# Mutating a nanobody against an SgcJ/EcaC family oxidoreductase

The starting design was a nanobody that met its target, an SgcJ/EcaC family oxidoreductase from Myxococcia, with all three CDR loops. Binding was never measured: every structure and outcome here was computed.

Target: MTNEAKDLKAIERLREADVAASKAYDAEGLAALFTDDAVALGPGQPPVRGIAAIRAGLRRMVASLDIEVLDYKETFEETLLFGDTAVEWGRIEGTERPRGGVEVSTSRVHVMRVLRRLPDGSWRIHRTIYAPAAAQEDR

Starting nanobody: QVQLVESGGGLVQPGRSLRLSCAASGYSLRFNTVAWYRQAPGKQRELVASIDFFVITEYADSVKGRFTISRDNGKNTVYLQMNSLKPEDTAVYYCNVQYLDYWGQGTQVTVSS

In silico complex, binder last:
Amino acid sequence: MTNEAKDLKAIERLREADVAASKAYDAEGLAALFTDDAVALGPGQPPVRGIAAIRAGLRRMVASLDIEVLDYKETFEETLLFGDTAVEWGRIEGTERPRGGVEVSTSRVHVMRVLRRLPDGSWRIHRTIYAPAAAQEDR
Amino acid sequence: QVQLVESGGGLVQPGRSLRLSCAASGYSLRFNTVAWYRQAPGKQRELVASIDFFVITEYADSVKGRFTISRDNGKNTVYLQMNSLKPEDTAVYYCNVQYLDYWGQGTQVTVSS
């Protein structure tokens, strides 16, 4: 297996861990996917800097969640490797409903992220930015 | 179909409280910054409060310490708790998914004796 093929496979494992932790509301599992000095950027808000702040934010986000995730999908249109750094962009889409409820909601965001390879060969999110994307209108 | 529906407005005396709700259908709010805006007659719409994915909040100076924005992602709903209401808080209050053209119809808040 080439070095590039090993890195792409490890990045796929990162994406799989991201999806699994997201579906499980696993704030600690999500936090583990970031580098210690990661920065998360969202629209209209200050940067969230460092793993301590990201973990705290993820814990707040998952607290009091009472939803059933019906679908959660990450689609990356492009992933570019530059040695121990990768840049990828795409979208995150999901459907969910209140637990015990019937009304389904969809979500859609665009995402761009910078990934870094760690000494053990695993990859983590170093920088991420997301932007809202409109849902497709049904007729 | 995406809809945002505000509720909880009304007529109240100064010093009282109201809790506004913004319930979304057709679109999940949890990945987005959701904001409350208000518009008084003859005035421009102004940002009141916002809450992001990480539950980080921002407030206009005129409402700090009196208003609290919160989110319940399980109910796909964002709230604005408005305490110690003043006549100058009288306005139509709107919720919005920031940077998208998703707005509610508004709910009237009137503070007078």

Numbering runs sequentially along each chain, without an antibody scheme. CDR1 lay along the target strand carrying Ser105 and Thr106. CDR2 sat between the target's Gln45 loop and its Gly57–Met61 helical stretch, while CDR3 covered target residues Pro132–Ala135. Each variant was made from, and compared with, the best design so far, called the baseline.

## Asp52Ser

Asp52 in CDR2 rested against the target's Gln45. The bottom line was that predicted binding barely changed. Ser52 hydrogen-bonded to Gln45, but the binder's Ser50 stopped doing so, probably an even trade. Asp52 stayed.

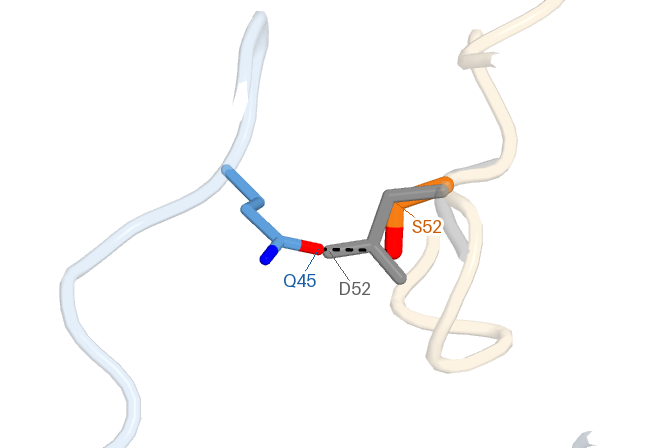
Asp52Ser beside target Gln45, with the old side chain gray, the new one orange and target residues blue. The close-ups each come from a single predicted structure, whose polar contacts are dashed; some don't hold up in repeat predictions, and the text doesn't count them.

## Ser28Thr

Ser28 in CDR1 hydrogen-bonded to the target's Glu96 and paired backbones with Thr106. All told, the variant was predicted to bind more strongly, and it became the baseline. Thr28 kept the pairing, hydrogen-bonded to Ser105 instead of Glu96, and touched Ser107. The binder's Gly26 also paired with Thr106. Threonine's branched side chain favors an extended backbone, which may have suited this strand.

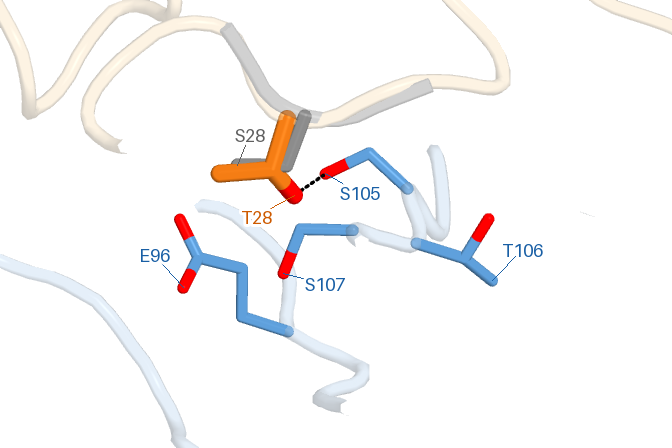
Ser28Thr with target Glu96, Ser105, Thr106 and Ser107.

## Phe53Ser

Phe53 in CDR2 lay against the target's Leu58, Met61 and Tyr130. For this variant, binding was expected to be stronger than the baseline's, so Ser53 was carried forward. It hydrogen-bonded to Tyr130, while the binder's Phe31 gained contact with Met61. Despite its hydrophobic neighbors, the site apparently preferred a small polar group.

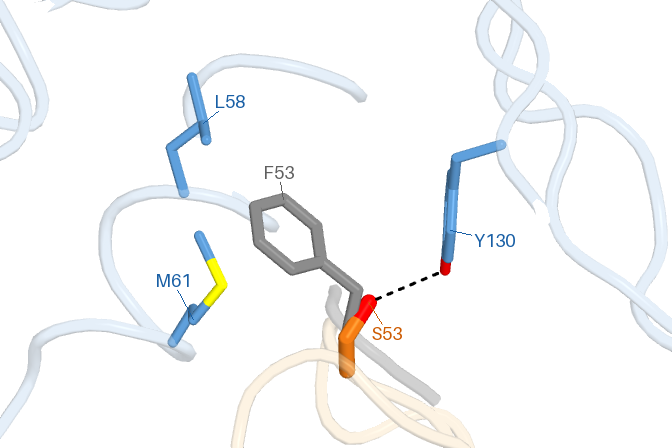
Phe53Ser with target Leu58, Met61 and Tyr130.

## Thr33Tyr

Thr33 in CDR1 only grazed the target's Pro43 and Gln45. On this prediction, tyrosine made binding much weaker. No reliable pose emerged, perhaps because a rigid ring could not fit beside that loop.

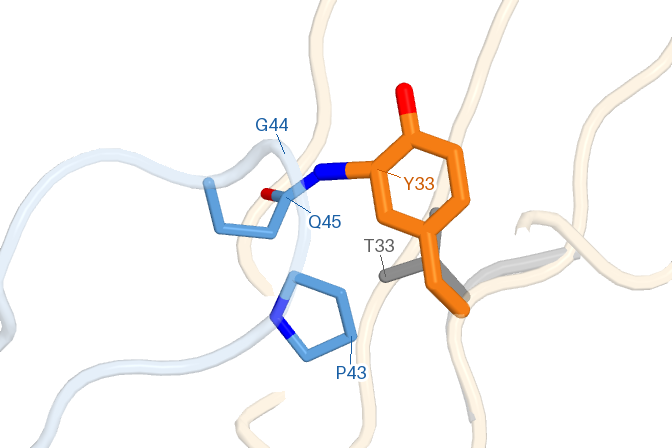
Thr33Tyr with target Pro43, Gly44 and Gln45.

## Leu100Tyr

Leu100 in CDR3 sat against the target's Pro132 and Ala133. Predicted binding deteriorated sharply with tyrosine. The nanobody could not be placed with confidence, suggesting that the ring was too bulky here.

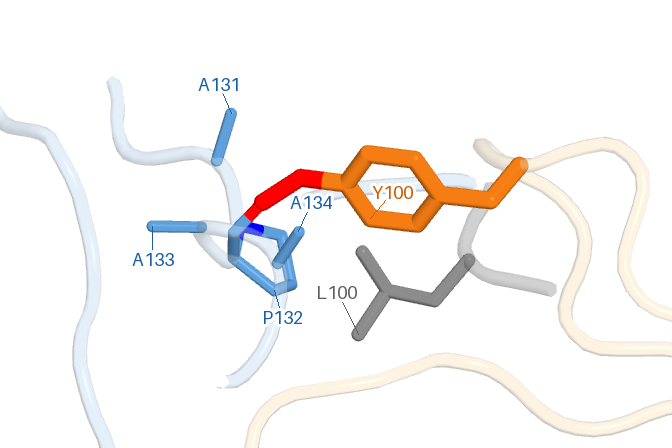
Leu100Tyr with target residues Ala131 through Ala134.

## Glu58Gly

Glu58 in CDR2 just brushed the target's Pro46. The result was far poorer predicted binding. Gly58 made no lasting target contact, and the binder's Thr28 lost its hydrogen bond to target Ser105. These contacts hardly explained the drop, though glycine may have loosened the nanobody's own structure.

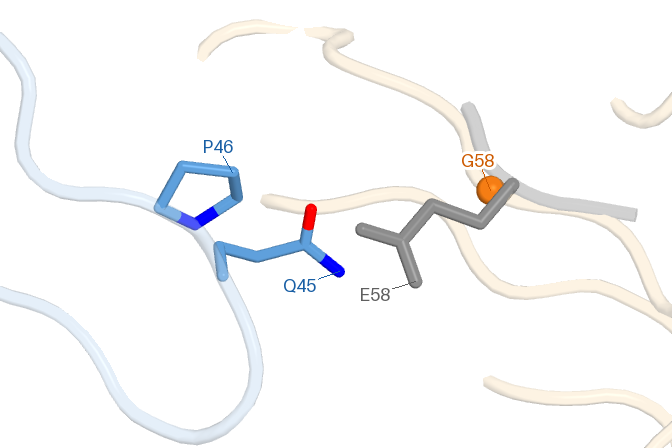
Glu58Gly with target Gln45 and Pro46.

## Phe54His

Phe54 in CDR2 nestled among the target's Val48, Gly57, Leu58 and Met61, and its backbone hydrogen-bonded to Arg60. Overall, the variant was predicted to bind far more weakly. Its placement was uncertain; the smaller, more polar histidine probably matched this hydrophobic patch poorly.

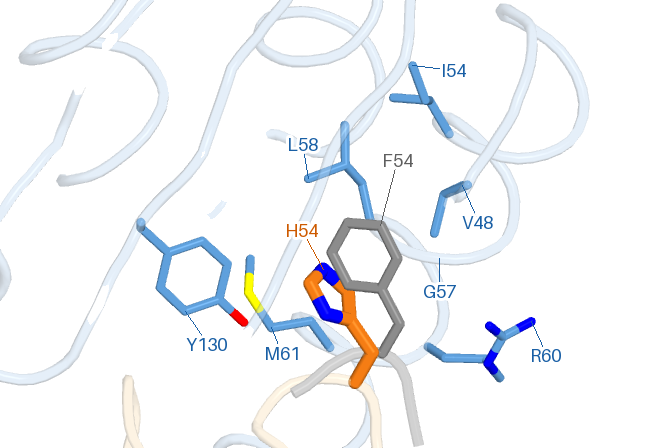
Phe54His with target residues including Val48, Gly57, Leu58, Arg60 and Met61.

## Tyr27Val

Tyr27 in CDR1 hydrogen-bonded to the target backbone at Arg108 and Ala133 and leaned on Ala135. With valine, expected binding fell well below the baseline's. There was no dependable pose. Valine lacks tyrosine's reach and hydroxyl, so it presumably could not bridge the two target segments.

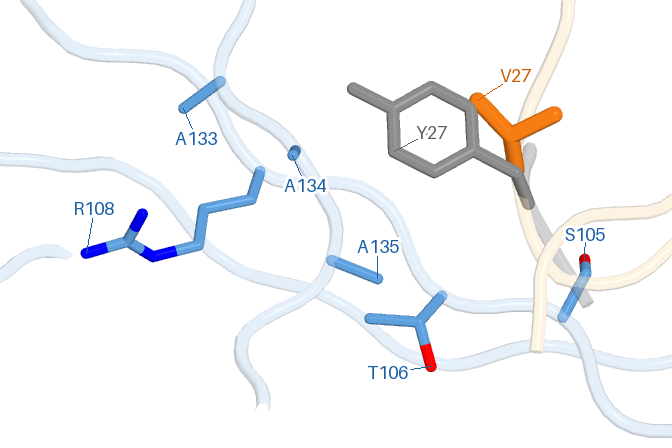
Tyr27Val laid onto the earlier design's pose, with target residues including Arg108, Ala133 and Ala135.

## Leu100Arg

This mutation placed arginine where the binder's Leu100 met target Pro132 and Ala133. As modelled, it made binding much weaker. No convincing complex formed, plausibly because these small nonpolar residues offered a long, charged side chain no partner.

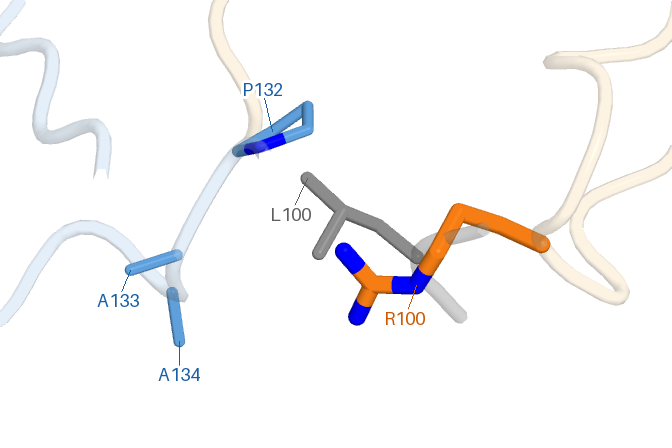
Leu100Arg with target Pro132, Ala133 and Ala134.

## Thr28Ser and Ile56Leu

Thr28 in CDR1 hydrogen-bonded to the target's Ser105 and Thr106, while Ile56 in CDR2 skimmed Arg60. Predicted binding remained comparable after both mutations, and the baseline stood. Ser28 kept the backbone pairing and bonded to Glu96 again, while Leu56 stayed peripheral. Either threonine's earlier advantage was modest or Leu56 offset its loss.

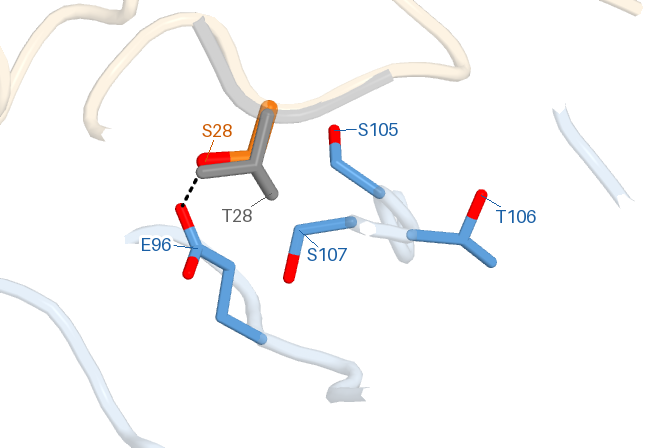
Thr28Ser with target Glu96, Ser105, Thr106 and Ser107.

## Arg30Leu

Arg30 in CDR1 formed a salt bridge with the target's Glu96 and touched Leu65. The bottom line was much poorer predicted binding. Leu30 reached target Met61, but the salt bridge vanished, as did the backbone pairing between binder Gly26 and target Thr106. The charge pair had probably helped hold CDR1 in place.

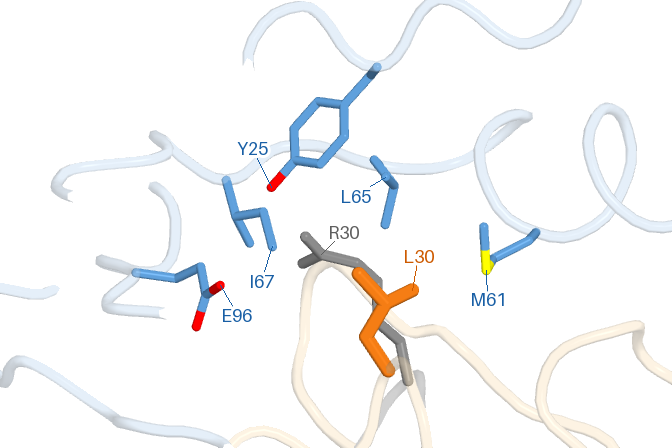
Arg30Leu with target residues including Met61, Leu65 and Glu96.

## Leu100Val

Here valine replaced the binder's Leu100, which rested on target Pro132 and Ala133. All told, the variant was predicted to bind more strongly, making it the new baseline. Val100 contacted Ala133 and Ala134, while the binder's Asn32 reached Pro132 and its Phe31 reached Val109. Given the tyrosine and arginine results, a compact nonpolar side chain likely let the loops settle closer.

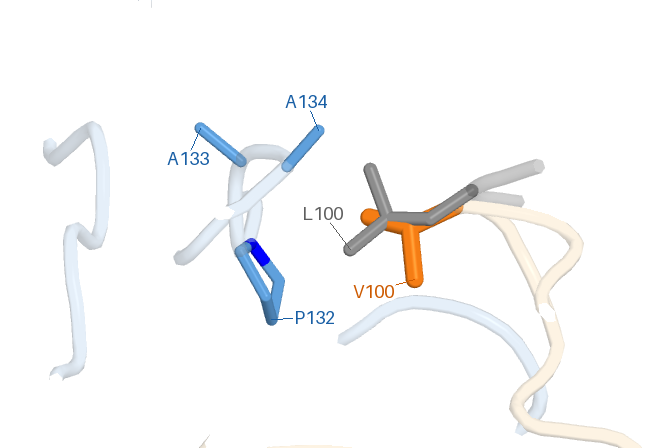
Leu100Val with target Pro132, Ala133 and Ala134.

## Thr28Gln

The binder's Thr28 hydrogen-bonded to target Ser105 and Thr106 and touched Glu96 and Ser107. For the glutamine variant, expected binding was far weaker than the baseline's. Yet Gln28 kept the backbone pairing and added hydrogen bonds to Glu96 and Ser107. The contacts did not account for the loss, although the longer side chain may have been awkward to accommodate.

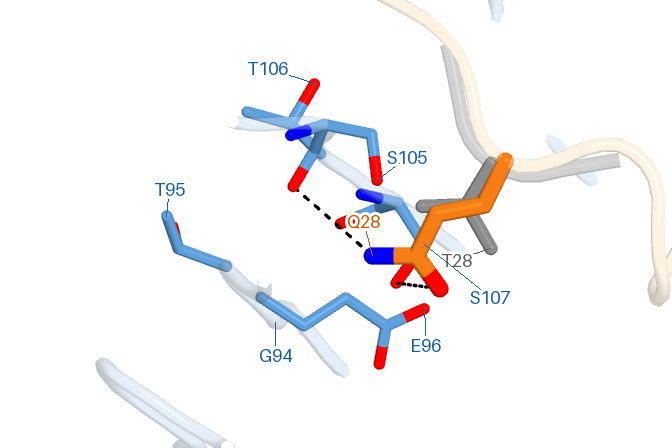
Thr28Gln with target residues including Glu96, Ser105, Thr106 and Ser107.

## Asp52Tyr and Phe54Leu

In CDR2, Asp52 touched the target's Gln45, and Phe54 occupied the patch between Val48 and Met61. On this prediction, the pair made binding much weaker. No trustworthy pose was found. Crowding by Tyr52 or loss of the Phe54 ring could have been responsible, but their effects could not be separated.

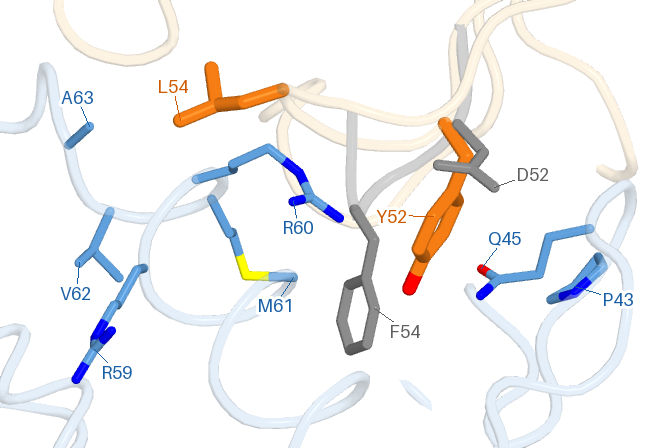
Asp52Tyr and Phe54Leu laid onto the earlier design's pose, with target residues including Gln45, Arg60 and Met61.

## Thr33Lys and Tyr99Trp

Thr33 in CDR1 now hydrogen-bonded to the target's Pro43 backbone, and Tyr99 in CDR3 lay on Pro43 and Ala131. Predicted binding improved, and both mutations entered the baseline. Lys33 bonded to the Gly44 backbone, its flexible chain perhaps fitting where tyrosine had not. Trp99 kept the old contacts and added packing and a hydrogen bond at Pro132, as suits a broad ring with an NH donor. Neither mutation could be credited alone.

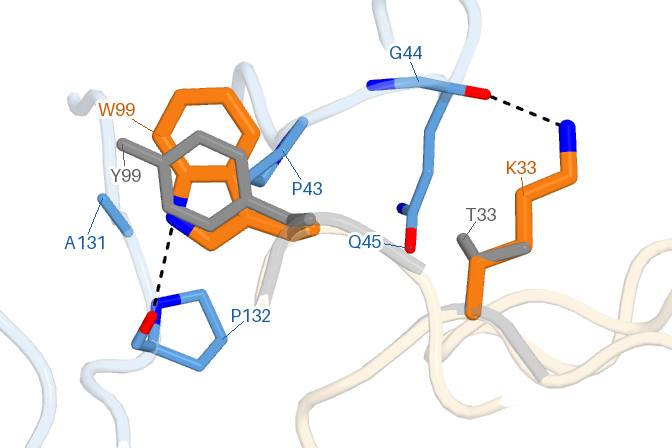
Thr33Lys and Tyr99Trp with target Pro43, Gly44, Gln45, Ala131 and Pro132.

## Thr28Lys and Val55Trp

Thr28 in CDR1 paired with the target's Thr106, and Val55 in CDR2 leaned on Arg60. The result was far poorer predicted binding. Lys28 formed a salt bridge with Glu96 and Trp55 met Ser64, but the nanobody shifted, and both Gly26 and Lys28 lost their backbone pairing with the target. Either larger side chain might have displaced it.

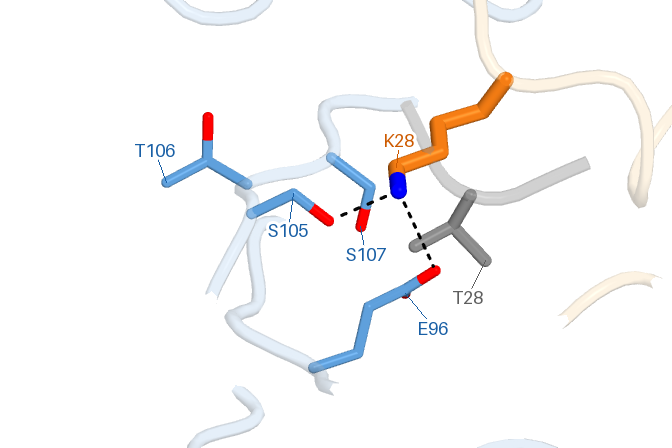
Thr28Lys with target Glu96, Ser105, Thr106 and Ser107.

## Ser53Leu

Ser53 in CDR2 hydrogen-bonded to the target's Gln45 and Tyr130. Overall, the leucine variant was predicted to bind more weakly and was not kept. Leu53 lay against Met61 and Tyr130, much as phenylalanine had, but lost the hydrogen bonds. This again suggested that polar contacts outweighed hydrophobic packing here.

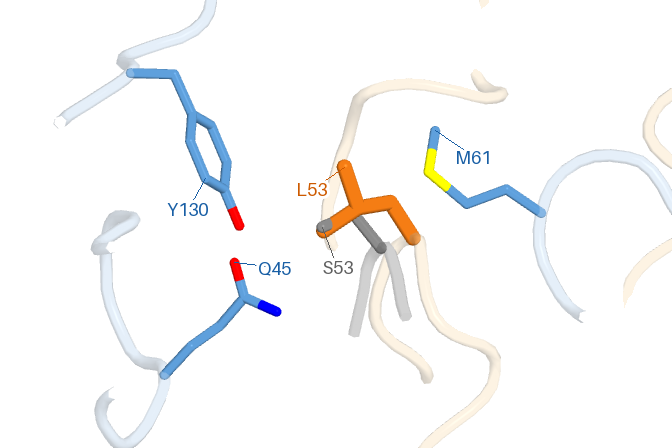
Ser53Leu with target Gln45, Met61 and Tyr130.

## The resulting design

The best design carried Ser28Thr, Thr33Lys, Phe53Ser, Tyr99Trp and Leu100Val. It was predicted to bind far better than the starting nanobody, with a confidently modelled interface.

Final nanobody: QVQLVESGGGLVQPGRSLRLSCAASGYTLRFNKVAWYRQAPGKQRELVASIDSFVITEYADSVKGRFTISRDNGKNTVYLQMNSLKPEDTAVYYCNVQWVDYWGQGTQVTVSS

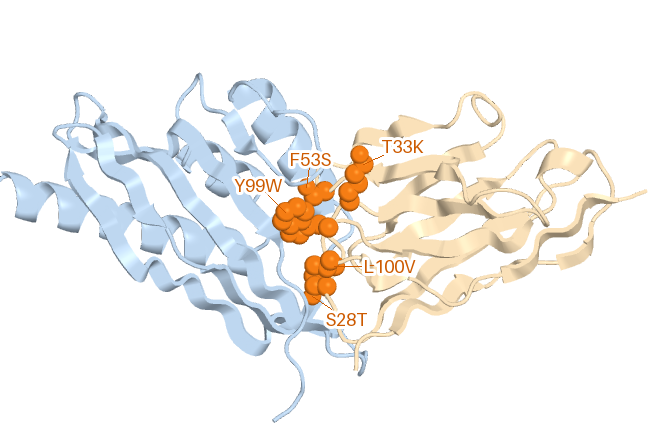
The whole final complex, with the target pale blue, the binder pale orange and side chains that differ from the start as orange spheres.

## What this target wants

The predictions favored CDR1 paired with the target's Val104–Thr106 stretch through binder Gly26 and a small hydroxyl-bearing residue at 28, preferably threonine. Alongside them, the binder's Tyr27 reached the target's Ala133 backbone, and its Arg30 supplied a positive charge for target Glu96.

In CDR2, they favored hydrophobic Phe54 against target Val48, Gly57 and Met61, and small, polar Ser53 bonding to target Gln45 and Tyr130. In CDR3, compact Val100 suited the target's Ala133 and Ala134. The binder's Lys33 and Trp99, supported only as a pair, hydrogen-bonded to the target backbone at Gly44 and Pro132.

The predictions argued against long side chains at binder position 28, large hydrophobic ones at 53, bulk or charge at 100, tyrosine at 33 and glycine at 58. Replacing Tyr27, Arg30 or Phe54 was also disfavored, and extra contacts alone did not ensure stronger predicted binding.